The target is the organic solvent tolerance-like N-terminal domain-containing protein from Bacillota.

Target sequence: MGMKLPFPKFLANTPIQVYKTKLGEDGPEEEKIFDNKCIYKDKQKQIMTAEKQLVTLSGKAIVEGNIEIEEGYIIKDGVKKNVFSIERPLNPDGSVFSTELNLS

Starting nanobody, numbered sequentially along the chain: EVQLVESGGGLVQPGRSLTLSCAASGFSVRTTAMGWYRQAPGKQRELVAAIVGGSTHYADSVKGRFTISRDNAKNSIYLQMNSLRPEDTALYYCAAISISDDSFRTYWGQGTQVTVSS

In silico complex, binder last:
């Protein structure tokens, strides 16, 4: 049995809803895939994309385990924030420890 | 460099008490979410107690028996373990949880063994 590290649930106090999006046959589709608490860190950071455009990151949402999203957005306090990038740190046993959503 | 050094473990009889200490360096315990975790052989590492600012949190299995505390002057946290049971036998780890703009990381100590046996 491989080792899983404990997710610090006592820090997960920010309600969010996460929606994944994709292009379907009849246009854009979206599905709510998460509606619970996460660890949320406000941030304000400008980054430069490969296409030389400035993007302002406004936060990071950290969800326990894996949520199945590649493109989408979150709703936090009624405010929509687009998912700019996703990181999935792993446990020692190779399972997903958390899903980190960098938000713009 | 972040370091966490646990001490105070040992072999004790059921019903007795132990105090674990965790000396921290490279950061301030005052402003950092910290906790004690434990891992018994063949089991997952689990939260025992945590301290964040003025708030404390405990696993149900230890509530009323264990107390986490912080000493800012010594940059240390402690776990007072009373009424110890054989089920408390485990390797106890100090942890510091750091969340910054660009990272989310848990720092672990090496652990101190607590064995509760007749």
């Amino acid at each position: 049995m491989g080792m899983k590290l404990p997710f610090p649930k006592f820090l997960a106090n920010t309600p969010i809803q996460v929606y994944k999006t994709k292009l379907g046959e009849d246009g854009p589709e979206e599905e709510k895939i998460f509606d619970n608490k996460c660890i949320y860190k406000d941030k304000q950071k400008q980054i430069m994309t490969a296409e030389k455009q400035l993007v302002t990151l406004s936060g990071k949402a950290i969800v326990e385990g894996n949520i199945e999203i590649e493109e989408g957005y979150i709703i936090k306090d009624g405010v929509k924030k687009n998912v700019f990038s996703i990181e999935r740190p792993l446990n020692p046993d190779g399972s997903v420890f958390s899903t980190e959503l960098n938000l713009s | 460099e972040v370091q966490l050094v646990e001490s105070g473990g040992g072999l004790v009889q059921p019903g007795r008490s132990l105090t674990l200490s965790c000396a921290a360096s490279g950061f301030s315990v005052r402003t950092t979410a910290m906790g004690w975790y434990r891992q018994a052989p063949g089991k997952q590492r689990e939260l025992v107690a945590a301290i964040v600012g003025g708030s404390t949190h405990y696993a149900d299995s230890v509530k009323g028996r264990f107390t986490i505390s912080r000493d800012n002057a010594k940059n240390s946290i402690y776990l007072q373990m009373n009424s110890l049971r054989p089920e408390d036998t485990a390797l106890y780890y100090c942890a510091a949880i750091s969340i910054s703009d660009d990272s989310f990381r848990t720092y672990w100590g090496q652990g101190t063994q607590v064995t509760v046996s007749s």

Every structure and binding outcome described here was computed, not measured.

## Variant 1

The variant with phenylalanine in place of His57 and glutamate in place of Asp101 was expected to bind less tightly than the incumbent, here the starting design. His57 in CDR2 had rested on target Phe10, and Asp101 in CDR3 on target Lys43. No reliable pose emerged to explain the loss.

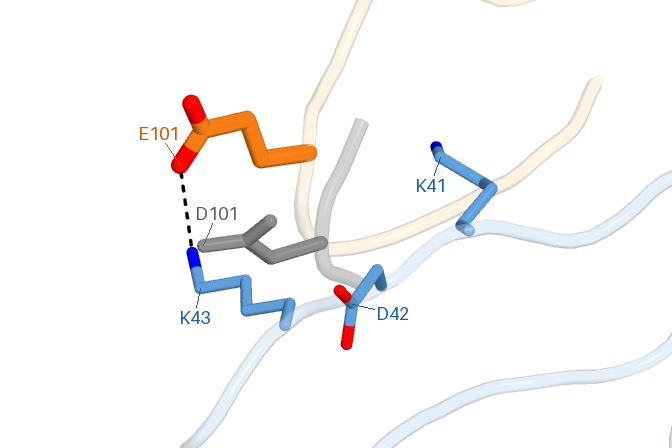
Glutamate (orange) in place of Asp101 (gray), with target Lys41, Asp42 and Lys43 (blue). In every panel, a dashed line is a polar contact in that particular model; some don't hold up in repeat predictions, and the text doesn't count them.

## Variant 2

According to the prediction, valine in place of Ala33, glutamate in place of Ile99 and arginine in place of Phe104 made binding far worse than the incumbent's. Ala33 had touched target Leu11, Ile99 had met target Lys41, and Phe104 had covered target Phe7, Pro8, Ile39, Ile62 and Phe97. The new pose was uncertain, but a charge probably suited that nonpolar patch poorly.

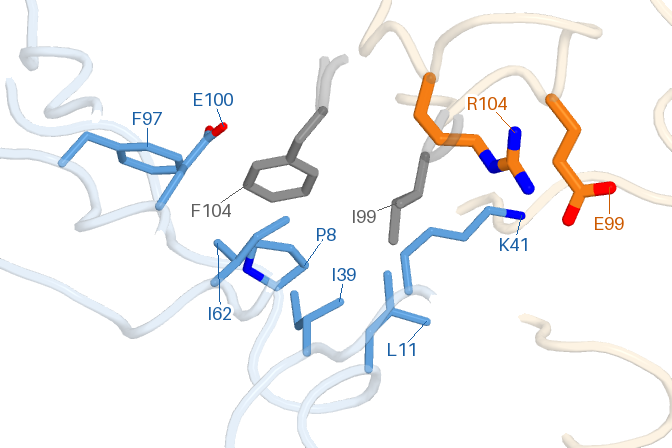
Arginine in place of Phe104 and glutamate in place of Ile99, overlaid on the earlier pose, with target Lys41, Ile62 and Phe97.

## Variant 3

Against the target, the form with glutamate in place of Asp102 and leucine in place of Phe104 was predicted to outperform the incumbent, and both changes were carried forward. Glu102 kept the salt bridge to target Lys45 and added a backbone hydrogen bond to target Lys60. Leu104 covered less of the nonpolar patch, retaining target Pro8 and Ile62, but gained a backbone hydrogen bond to target Glu100. Together the changes may have seated CDR3 better against the target's strands.

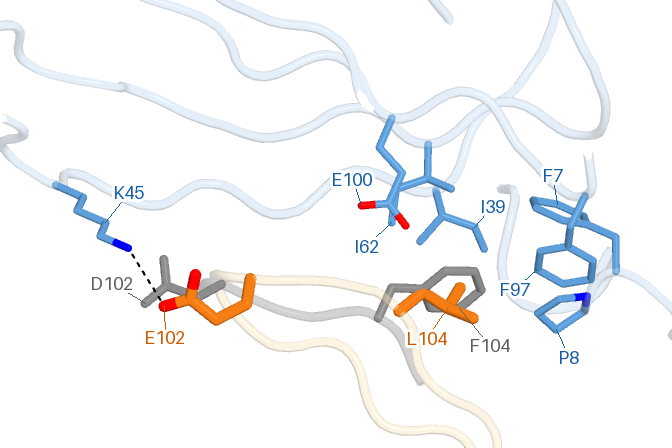
Leucine in place of Phe104 and glutamate in place of Asp102, with target Pro8, Lys45, Ile62 and Glu100.

## Variant 4

Due to tyrosine in place of His57, glutamate in place of Asp101 and threonine in place of Ser103, the modelled interaction was reinforced, and this variant became the incumbent. Tyr57 stayed on target Phe10. Asp101 had by now only grazed the target's lysines, whereas Glu101 formed a salt bridge with target Lys45. Position 103 traded a hydrogen bond to target Glu100 for packing against target Glu87, Pro89 and Glu100, plausibly helped by threonine's extra methyl group.

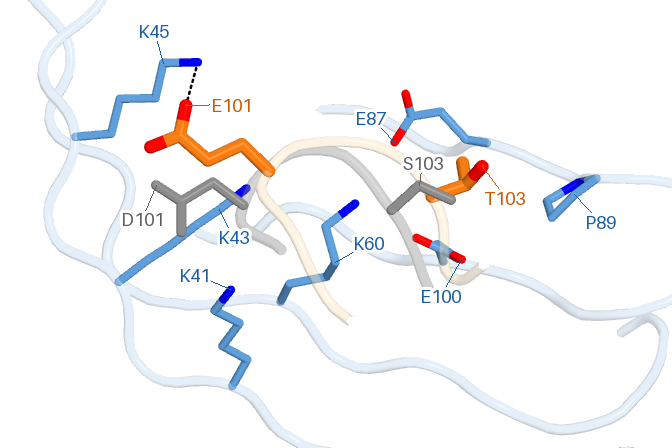
Glutamate in place of Asp101 and threonine in place of Ser103, with target Lys45, Glu87, Pro89 and Glu100.

## Variant 5

The short version for aspartate in place of Glu101, alanine in place of Thr103 and glycine in place of Leu104: far worse predicted binding than the incumbent's. Leu104 had lain against target Pro8, Ile62 and Phe97, and Thr103 against target Pro89 and nearby glutamates. No dependable pose was found, but trimming both side chains probably removed packing and loosened the loop.

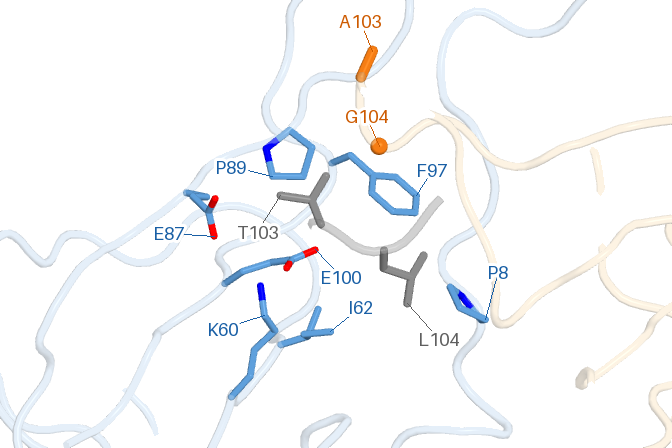
Glycine in place of Leu104 and alanine in place of Thr103, overlaid on the earlier pose, with target Pro8, Ile62 and Pro89.

## Variant 6

Carrying tyrosine in place of Ala50, glutamate in place of Ser100 and tyrosine in place of Leu104, the binder was greatly impaired in predicted binding relative to the incumbent. Ala50 had sat against target Phe10, while Ser100 had only brushed target Lys41 and Lys60. The tyrosines may have crowded target Phe10 and the nonpolar patch, though the pose was too uncertain to tell.

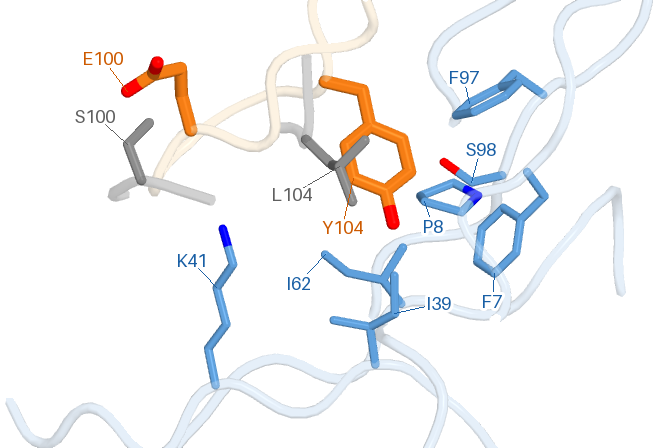
Tyrosine in place of Leu104 and glutamate in place of Ser100, with target Pro8, Lys41, Ile62 and Phe97.

## Variant 7

The variant with arginine in place of Ala50, leucine in place of Tyr57 and arginine in place of Glu101 was expected to bind far less tightly than the incumbent. It could not be placed reliably. Ala50 and Tyr57 had both contacted target Phe10, and Glu101 had paired with target Lys45, so crowding at the former site and charge repulsion at the latter were plausible causes.

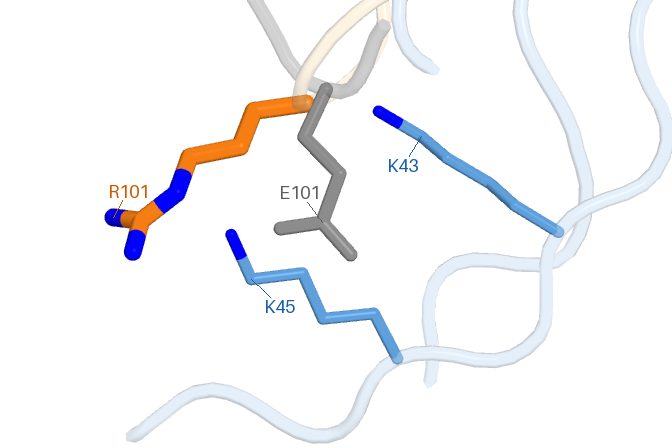
Arginine in place of Glu101, overlaid on the earlier pose, with target Lys43 and Lys45.

## Variant 8

According to the prediction, glycine in place of Thr31, serine in place of Thr103 and phenylalanine in place of Leu104 left binding far worse than the incumbent's. Thr31 in CDR1 had made no lasting contact, and the other changes undid parts of earlier gains. Thr103's packing may have been missed, but the starting design had accommodated both Ser103 and Phe104, and without a trustworthy pose the size of the loss went unexplained.

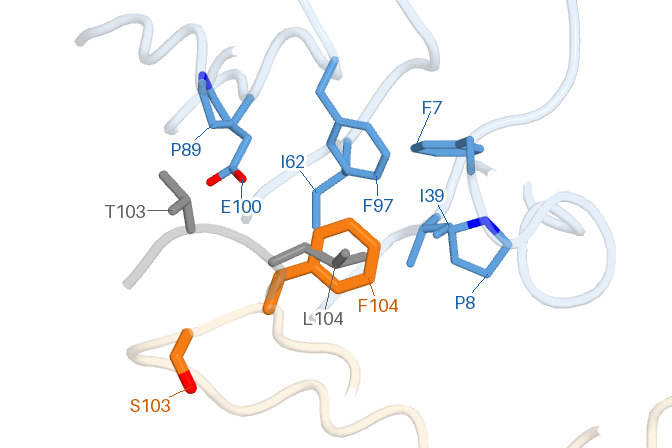
Phenylalanine in place of Leu104 and serine in place of Thr103, with target Pro8, Ile62, Pro89 and Glu100.

## Variant 9

Against the target, the form with phenylalanine in place of Tyr57 and glutamate in place of Leu104 was computed to perform far worse than the incumbent. Its pose was unresolved. Position 57 kept a ring for target Phe10, so a carboxylate facing target Pro8, Ile62 and Phe97 seemed the likelier problem, although Phe57 had also featured in an earlier loss.

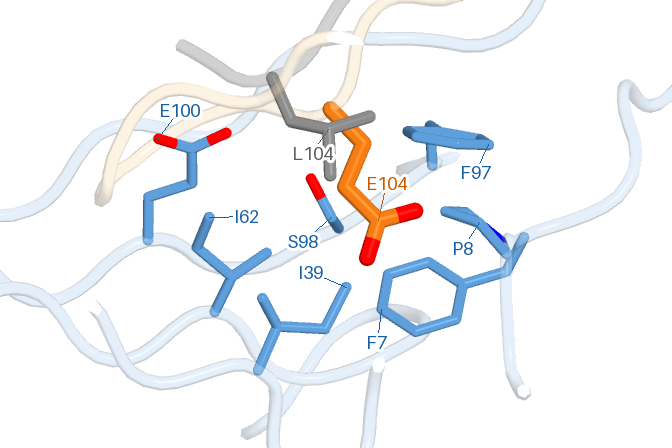
Glutamate in place of Leu104, overlaid on the earlier pose, with target Pro8, Ile62, Phe97 and Glu100.

## Variant 10

Due to isoleucine in place of Tyr57, valine in place of Ile97 and aspartate in place of Ser100, the modelled interaction was undermined relative to the incumbent. Ile57 still met target Phe10, and Asp100 only skimmed target Lys41. Val97 in CDR3 held target Pro8 and Leu11 but no longer reached Phe10, suggesting that isoleucine's extra carbon had been useful.

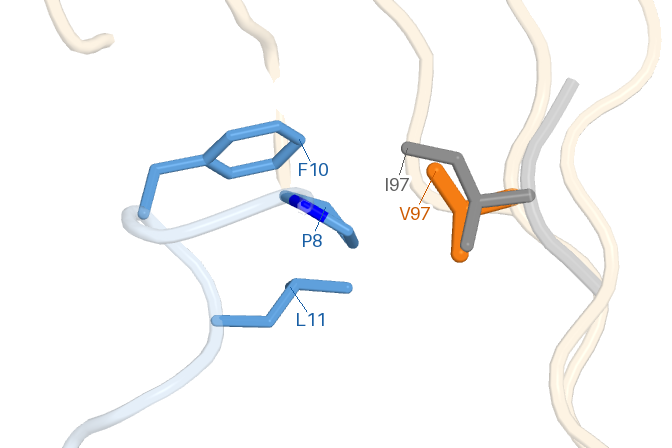
Valine in place of Ile97, with target Pro8, Phe10 and Leu11.

## Variant 11

The short version for leucine in place of Val52 and tyrosine in place of Ser100: worse predicted binding than the incumbent's. Val52 in CDR2 had nestled against target Phe10 and Leu11, whereas Leu52 hardly reached Leu11, and Tyr100 only brushed target Lys41. Ile99's packing on target Lys41 and Glu101's salt bridge disappeared, and Glu102 came near the like-charged target Glu87. The bulkier side chains may have shifted the binder.

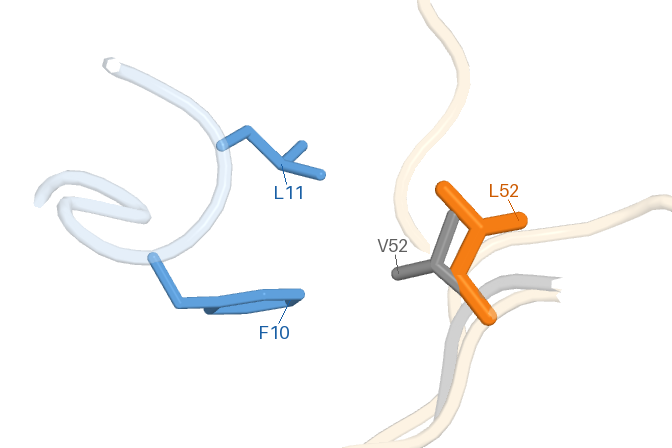
Leucine in place of Val52, with target Phe10 and Leu11.

## Variant 12

Carrying isoleucine in place of Val52, valine in place of Ile99 and isoleucine in place of Leu104, the binder was severely impaired in computed binding relative to the incumbent. All three original residues had packed against the target, with Ile99 and Leu104 also making backbone hydrogen bonds to target Lys41 and Glu100, respectively. No credible pose emerged, but since the changes preserved nonpolar character, shape probably mattered.

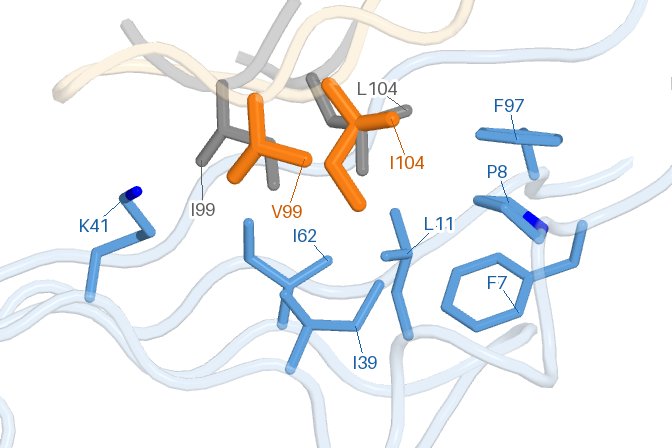
Isoleucine in place of Leu104 and valine in place of Ile99, with target Pro8, Lys41, Ile62 and Phe97.

## Variant 13

The variant with leucine in place of both Ala33 and Ala50 and proline in place of Thr103 was expected to bind far less tightly than the incumbent. The alanines had lain against Leu11 and Phe10 on a target helix, perhaps leaving little room for leucine. Proline might also have distorted CDR3 where Thr103 had met target Pro89, but no reliable pose was available to check.

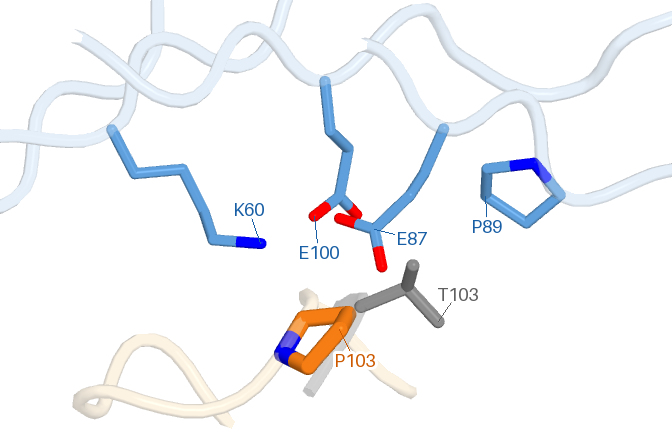
Proline in place of Thr103, overlaid on the earlier pose, with target Glu87, Pro89 and Glu100.

## Variant 14

According to the prediction, the variant with threonine in place of Val52, valine in place of Tyr57 and isoleucine in place of Leu104 bound far worse than the incumbent. The more polar Thr52 and shorter Val57 made only glancing contact with the target helix. Ile104 stayed on the nonpolar patch but lacked the backbone hydrogen bond to target Glu100, and Thr103 lost its packing. Branching next to the backbone at position 104 may have disturbed the loop.

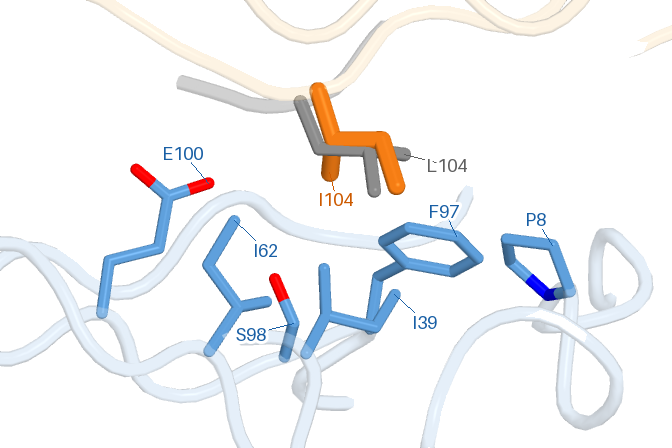
Isoleucine in place of Leu104, with target Pro8, Ile62, Phe97 and Glu100.

## Variant 15

Against the target, the form with leucine in place of Tyr57, tryptophan in place of Ser100 and glutamine in place of Glu101 was predicted to perform far worse than the incumbent. The changes removed a ring from beside target Phe10, added bulk near target Lys41 and neutralized a partner of target Lys45. With the pose uncertain, any of these could have contributed.

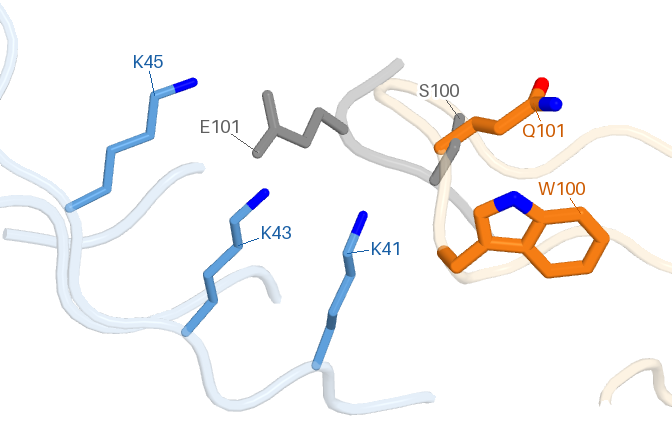
Glutamine in place of Glu101 and tryptophan in place of Ser100, with target Lys41, Lys43 and Lys45.

## Variant 16

Due to proline in place of Ala33, histidine in place of Tyr57 and aspartate in place of Glu101, the modelled interaction was reinforced over the incumbent's, and all three changes were kept. Like their predecessors, Pro33 touched target Leu11, His57 lay on target Phe10 and Asp101 formed a salt bridge with target Lys45. Proline may have stiffened CDR1, but the contacts did not explain the gain.

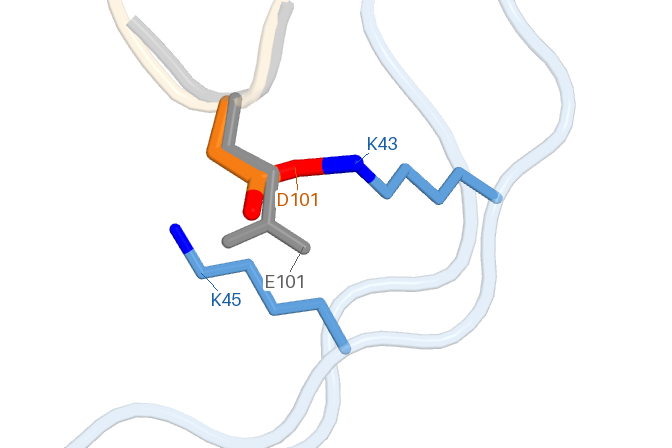
Aspartate in place of Glu101, with target Lys43 and Lys45.

## What the predictions favored

Variant 16 was the best overall, with far better predicted binding than the start and a moderately confident interface. It differed from the start by Pro33, Glu102, Thr103 and Leu104.

Final sequence: EVQLVESGGGLVQPGRSLTLSCAASGFSVRTTPMGWYRQAPGKQRELVAAIVGGSTHYADSVKGRFTISRDNAKNSIYLQMNSLRPEDTALYYCAAISISDETLRTYWGQGTQVTVSS

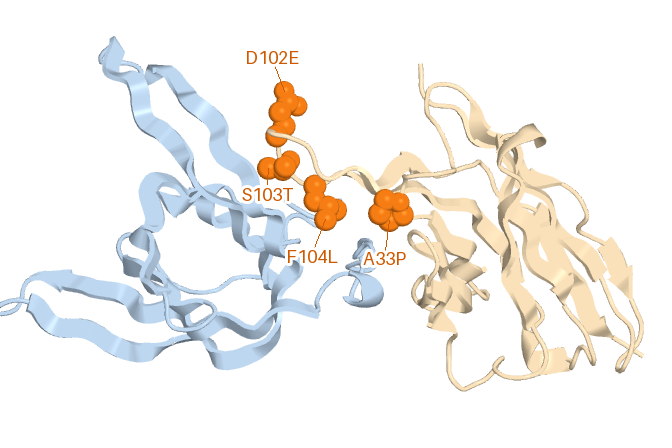
The final complex, with the target pale blue, the binder pale orange and side chains that differ from the start as orange spheres.

Because changes always came in groups, preferences at single positions remained inferences. Around target Phe10 and Leu11, the predictions favored a close-fitting, largely nonpolar binder surface: proline or alanine at 33, alanine at 50, valine at 52, histidine or tyrosine at 57 and isoleucine at 97. In the unvaried framework, Leu47 also met target Phe10, while Tyr37, Arg45 and Trp108 lay against target Pro6.

In CDR3, they favored Ile99 against target Lys41, acidic residues at 101 and 102 near target Lys45 and Lys60, and Thr103 against target Pro89. Leucine was preferred at 104, where it combined packing on target Pro8, Ile62 and Phe97 with a backbone hydrogen bond to target Glu100.

The predictions disfavored variants with bulky residues at binder positions 33, 50 or 100, a neutral or positive residue at 101, or a charged residue, glycine, isoleucine or an aromatic ring in place of Leu104.